Researcher: The target is PrdX deacylase domain-containing protein 1: MKKLPCKMAATQGLCNRQGNLLVVIMAESGNHGGREELMAELKRLDIETEIVEHPEVFTVEAMMPHLQDISGVVGKNLFLKDKKKGLWLLTARHNRVVNLAKLAKTVGAPGGLRLADESVLQEKLGVTQGCVTPFALFNDRGKEVKFLLDRDLTDKGHPRVNFHPMTNVATLGMAPDDFLKFVRETGHEPILVNFDALE

The starting design is a 78-residue minibinder: SRLEELAKKFSEEWEENPFGYTLAHAHQIIYQAVVEPTEFSLKDYLKDLTRLYPYIKDEKFREILKEIIEEVKKKIEQ

In silico complex, binder last:
Amino acid sequence: MKKLPCKMAATQGLCNRQGNLLVVIMAESGNHGGREELMAELKRLDIETEIVEHPEVFTVEAMMPHLQDISGVVGKNLFLKDKKKGLWLLTARHNRVVNLAKLAKTVGAPGGLRLADESVLQEKLGVTQGCVTPFALFNDRGKEVKFLLDRDLTDKGHPRVNFHPMTNVATLGMAPDDFLKFVRETGHEPILVNFDALE
Amino acid sequence: SRLEELAKKFSEEWEENPFGYTLAHAHQIIYQAVVEPTEFSLKDYLKDLTRLYPYIKDEKFREILKEIIEEVKKKIEQ
Repeated sequence: MKKLPCKMAATQGLCNRQGNLLVVIMAESGNHGGREELMAELKRLDIETEIVEHPEVFTVEAMMPHLQDISGVVGKNLFLKDKKKGLWLLTARHNRVVNLAKLAKTVGAPGGLRLADESVLQEKLGVTQGCVTPFALFNDRGKEVKFLLDRDLTDKGHPRVNFHPMTNVATLGMAPDDFLKFVRETGHEPILVNFDALE
Repeated sequence: SRLEELAKKFSEEWEENPFGYTLAHAHQIIYQAVVEPTEFSLKDYLKDLTRLYPYIKDEKFREILKEIIEEVKKKIEQ
């Protein structure tokens, strides 16, 4: 357990009502928490999780044995930028193909959307391209990233939503309502998107 | 067009792999390059595909994406 900075311990105003320890850990690591820090935050929030360890695999056939133990839905994650340097994280159903121009118009992203630079991904979220995850929002201390969430993930009665926990050799699942609780505790309000209505 | 054919081939080989995050990113950007809809240009989406290419380890997908990248380059030069 990381100690609190002297100034932070004295004020009670560390990051949120119950986020003091996470803020200290992230400050000591340069504002980037990893899997351990994520798991500590989820425990602090009393969020039940299910985790599956798996190798890094590159084919469907190699991955299928690991899928047998995962219930619920899996999301894909795109870290995006607009033409005015706005930053967006999209979490969508893994098989969703999205017209980024229509999405940009719907959510008000000026000029459209494309992948954000990898250096910005590392700086803001502390992950590499292969590990993009909505859990990384806890590293966005400035709340600069706008979170777009495919409402299919949370509104269809899925028992769990599943994402990488800051590493691509594991998959972490939780109830959709607990996922939303976590995202809000990071200071991000999900912008729910009805992709079925976008065409 | 040849780009549309390659995009279809990539999609058929992908078969909605739920843990192929980089493949899903590539599939999404390939789709965007085909529909061409934003103030971002084909040059911008070519940069995105080129950035993703080293992360794609499956040789079949690498071959298809390499052909897609070349077709996007040709389309830009038209």

How does it sit on the target?

Modeller: Every structure and binding outcome here is computed rather than measured. The binder's second helix lies against target residues K76 to L78 and V97 to L100. Its third helix runs past the target's R114, L115, E118 and Q129, and its loops add contacts around these helices.

Researcher: What does Y45F do in helix 3?

Modeller: Predicted binding is much weaker. The binder's tyrosine hydrogen-bonds to the backbone of target L113 and rests against R114, whereas the phenylalanine design cannot be placed reliably. Only the hydroxyl is removed, which suggests that its hydrogen bond helps seat the starting design.

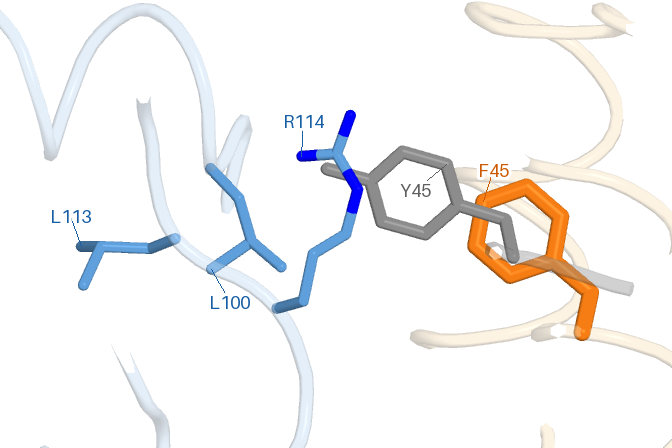
Y45F beside target L113 and R114, with the old side chain gray, the new one orange and target residues blue. The close-ups each come from a single predicted structure, whose polar contacts are dashed; the text follows the consensus of the predictions, so the two can differ.

Researcher: And E39A, in the loop before that helix?

Modeller: It is predicted to be deleterious. Glutamate lies against target K83 and G111, with a backbone-to-backbone hydrogen bond to G111. Alanine only grazes them, and the binder's neighbouring T38 loses its contacts too, so a longer side chain may steady this loop.

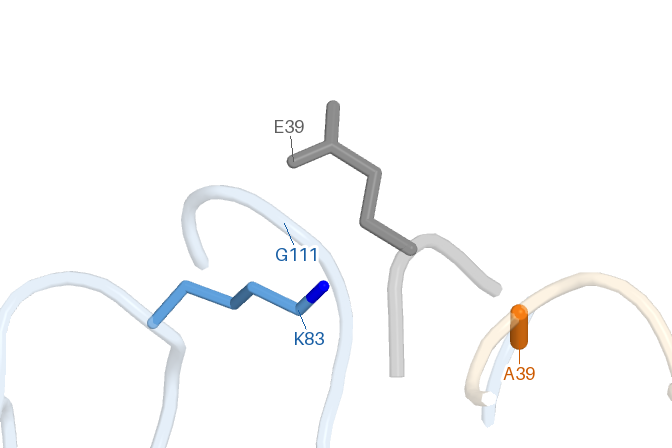
E39A with target K83 and G111.

Researcher: What about K57M, in the loop after helix 3?

Modeller: Predicted binding is reduced. Methionine touches target F58 just as lysine does. Elsewhere, binder W14 gains contact with target N95, while binder D48 loses a hydrogen bond to the target's L115 backbone. The local contacts offer no clear explanation.

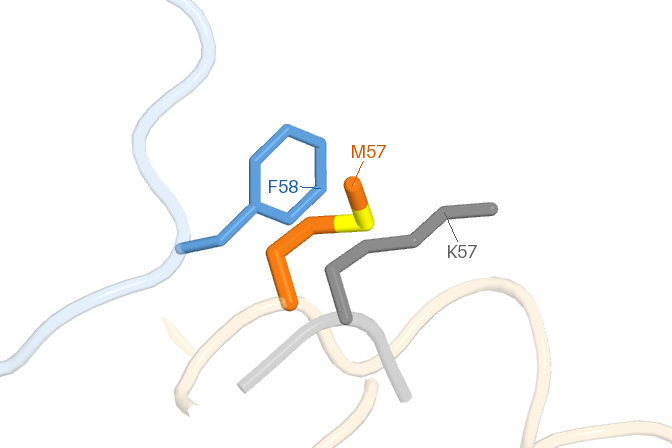
K57M next to target F58.

Researcher: How does E39D fare?

Modeller: Predicted binding is weaker. Glutamate's contacts with target K83 and G111 give way to an uncertain binding arrangement. Aspartate keeps the charge but is one carbon shorter, so, as with alanine, reach may be the problem.

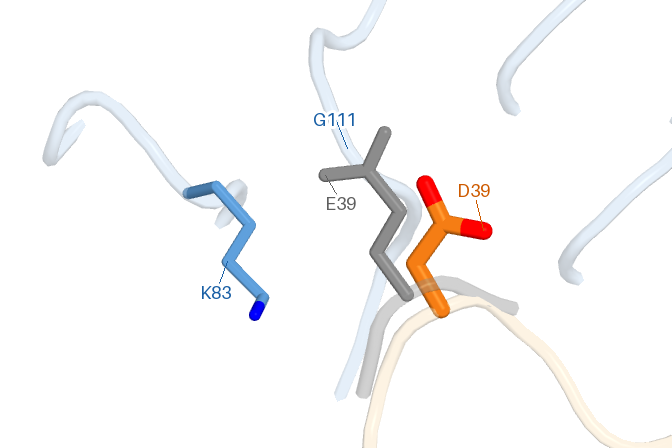
E39D near target K83 and G111.

Researcher: What happens with I29V in helix 2?

Modeller: Predicted binding is much stronger, and this design becomes the current lead. Valine keeps isoleucine's hydrophobic contact with target L115. Binder Y21 now reaches target V132, although binder A24 and T38 lose contacts. The smaller side chain may let the helix settle more comfortably, but the contacts hardly explain so large a gain.

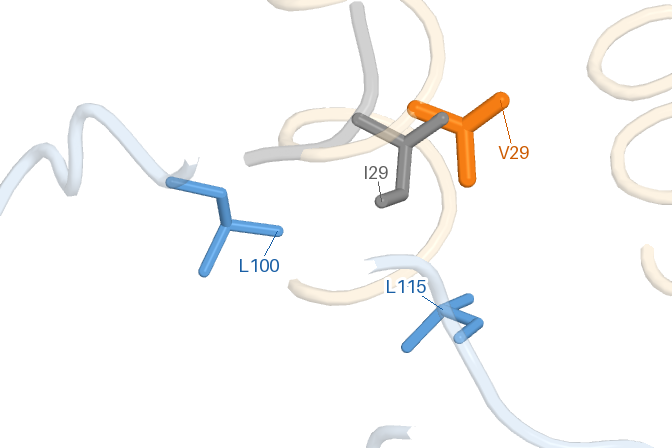
I29V alongside target L100 and L115.

Researcher: With V29 in place, what does D48L do?

Modeller: It is predicted to be strongly deleterious. This helix 3 aspartate forms a salt bridge with target R114, and with leucine no dependable placement emerges. Leucine is similar in shape but uncharged, so the lost pairing with arginine is the likely cause.

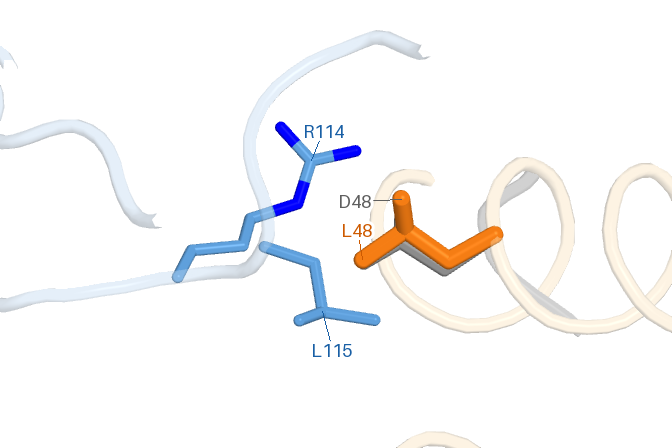
D48L, overlaid on the earlier design's pose, with target R114 and L115.

Researcher: And H25L in helix 2?

Modeller: Predicted binding is greatly reduced. Histidine hydrogen-bonds to the target's N77 backbone and to Q129, while touching L78 and L115. Leucine keeps only the nonpolar contacts, and the binder shifts, losing packing at its P18, F19 and Y21. This position appears to need a group that can hydrogen-bond.

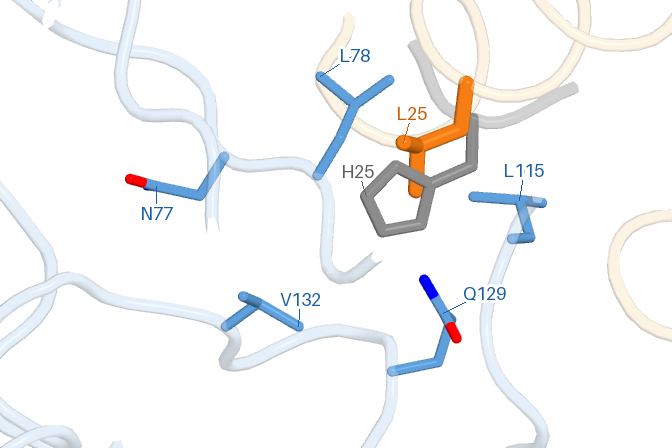
H25L among target N77, L78, L115 and Q129.

Researcher: What comes of D44Y in helix 3?

Modeller: Predicted binding is far weaker. Aspartate holds target R114 through a salt bridge, packing and a backbone hydrogen bond, while the tyrosine design has no trustworthy docked position. A bulky neutral ring probably cannot stand in for the negative charge.

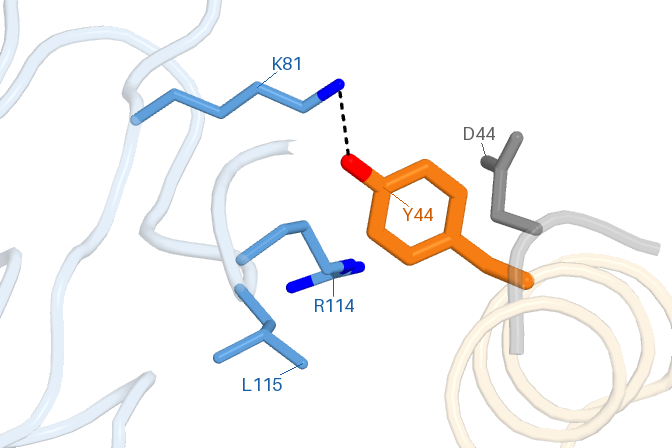
D44Y with target K81, R114 and L115.

Researcher: How about P18G, in the loop before helix 2?

Modeller: Predicted binding is improved, so G18 joins V29 in the current lead. Proline leans on target H94, whereas glycine hydrogen-bonds to it through the backbone. Binder W14 also meets H94, and binder N17 gains hydrogen bonds to the target's V60 backbone. Glycine has the amide hydrogen and flexibility that proline lacks, which may help the loop fit.

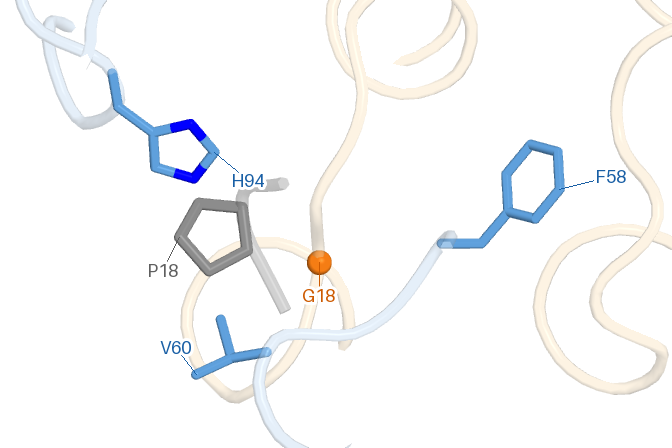
P18G near target F58, V60 and H94.

Researcher: What does F40E do, in the loop before helix 3?

Modeller: Predicted binding is sharply reduced. Phenylalanine nestles against target K83, G112, L113 and R114. Glutamate makes no lasting contact, and the binder moves, rearranging the contacts of its F19 and Y21. Despite the nearby positive charges, this spot seems to favor a broad nonpolar surface.

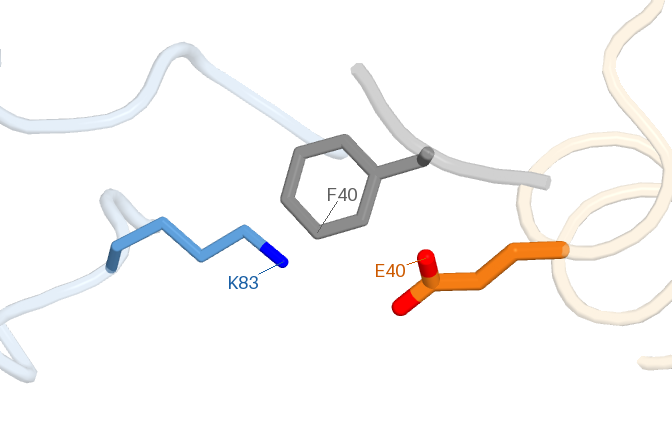
F40E beside target K83, with the old binder overlaid on the new pose.

Researcher: And N17H, in the loop before helix 2?

Modeller: It is predicted to be neutral, so N17 stays. Both residues make a backbone-to-backbone hydrogen bond with target V60. Histidine gives up asparagine's contact with target T59 and its side-chain bonds to the target backbone, but touches and hydrogen-bonds to E61, apparently an even trade.

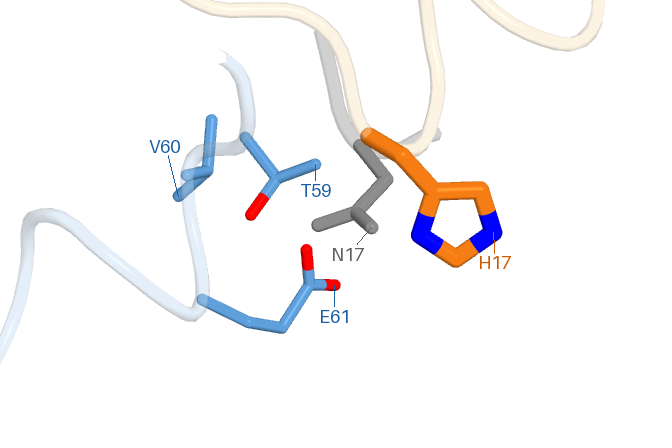
N17H with target T59, V60 and E61.

Researcher: What about Y55N in helix 3?

Modeller: Predicted binding is essentially unchanged, and the current lead keeps tyrosine. Its ring contacts target E118 and Q129, with a hydrogen bond to E118, while asparagine merely brushes target F58. Binder H25 replaces binder T22 in packing against Q129. The tyrosine's contacts thus look dispensable.

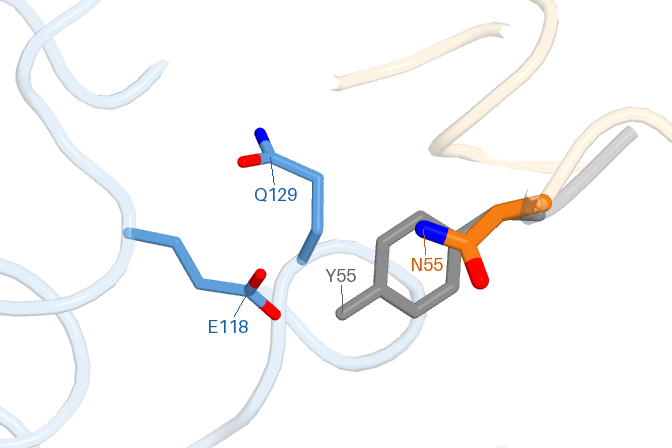
Y55N with target E118 and Q129.

Researcher: How does H25E fare?

Modeller: This mutation is predicted to be beneficial, and the current lead now carries G18, E25 and V29. Glutamate keeps histidine's hydrogen bond to target Q129, but drops the bond to N77 and the packing against L78, L115 and V132. Elsewhere, binder K57 gains a salt bridge with target E56, and binder R51 meets target D117. Taken with the leucine result, this suggests that bonding to Q129 matters more here than nonpolar contact.

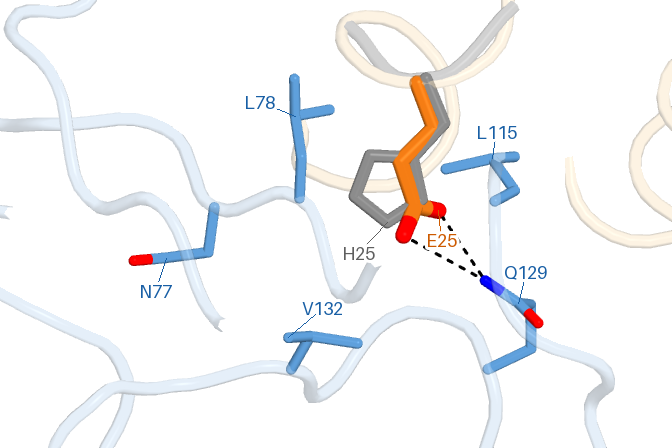
H25E among target N77, L78, L115, Q129 and V132.

Researcher: What does Y21E do, one helical turn earlier?

Modeller: Predicted binding stays about the same, and Y21 is retained. Tyrosine hydrogen-bonds to target N77 and the H164 backbone, and lies against G130, V132 and H164. Glutamate loses V132 and H164 but bonds to both the side chain and backbone of N77, which may compensate.

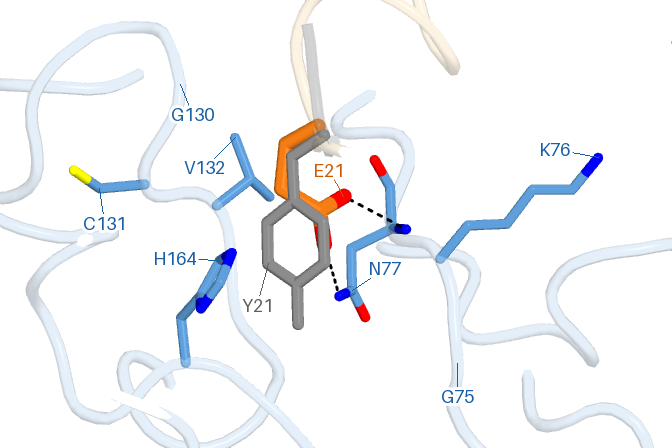
Y21E near target N77, G130, V132 and H164.

Researcher: And E39Y?

Modeller: The mutation is predicted to be neutral and is not carried forward. In the current lead, glutamate only skims target K83, G111 and G112. Tyrosine reaches target A101 and makes a backbone hydrogen bond to K83. That fits a preference for longer side chains, although alanine and aspartate are judged in a different background.

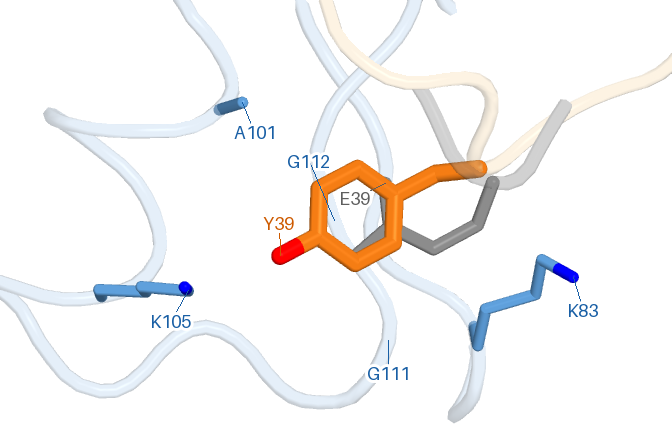
E39Y with target K83, A101, G111 and G112.

Researcher: What happens with D44K?

Modeller: Predicted binding is much weaker. Aspartate's salt bridge to target R114 disappears, and lysine puts a positive charge near target K83. Binder E36 and S41 pick up R114, but binder F40 loses part of its packing. Together with the tyrosine result, this points to a need for negative charge at position 44.

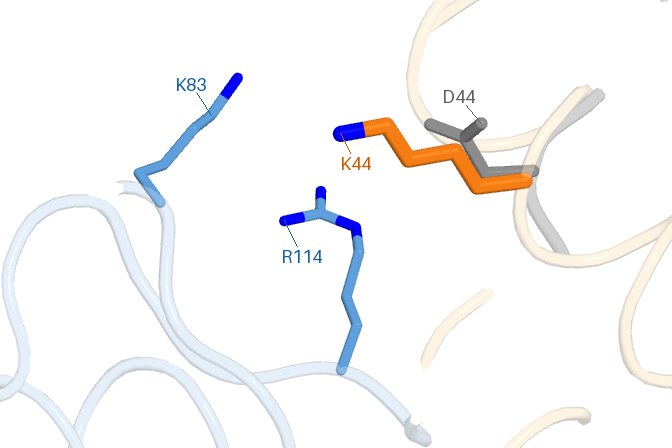
D44K beside target K83 and R114.

Researcher: Which design is best overall?

Modeller: It is P18G+H25E+I29V, with much stronger predicted binding than the start and a confidently modelled interface. Its sequence is: SRLEELAKKFSEEWEENGFGYTLAEAHQVIYQAVVEPTEFSLKDYLKDLTRLYPYIKDEKFREILKEIIEEVKKKIEQ

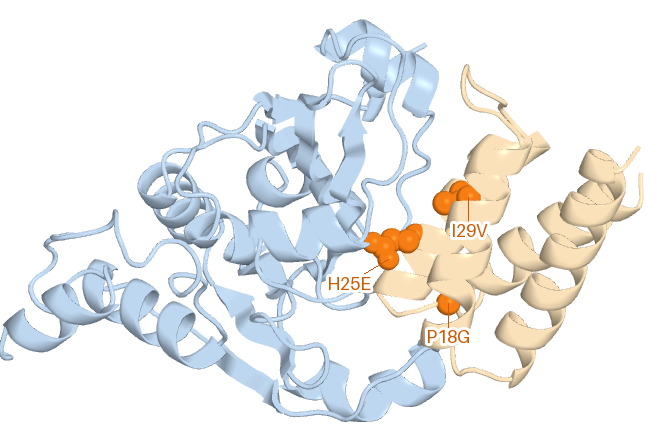
The whole final complex, with the target pale blue, the binder pale orange and the side chains that differ from the start as orange spheres.

Researcher: So what does this target want from a binder?

Modeller: The predictions favor aspartates at binder positions 44 and 48 to pair with target R114, with the binder's F40 ring packed alongside. They also favor tyrosine over phenylalanine at 45, although its starting contacts are not evident in the final complex. In helix 2, they prefer a hydrogen-bonding partner for target Q129 at 25, glutamate especially, and a compact valine at 29 against target L115. Glycine at 18 suits the loop that meets target V60 and H94.

Binder positions 17, 21 and 55 each tolerate the one alternative examined, and 39 accepts tyrosine. The predictions argue against removing either acid facing R114, placing glutamate at 40 or leucine at 25 and, less strongly, shortening residue 39 or putting methionine at 57.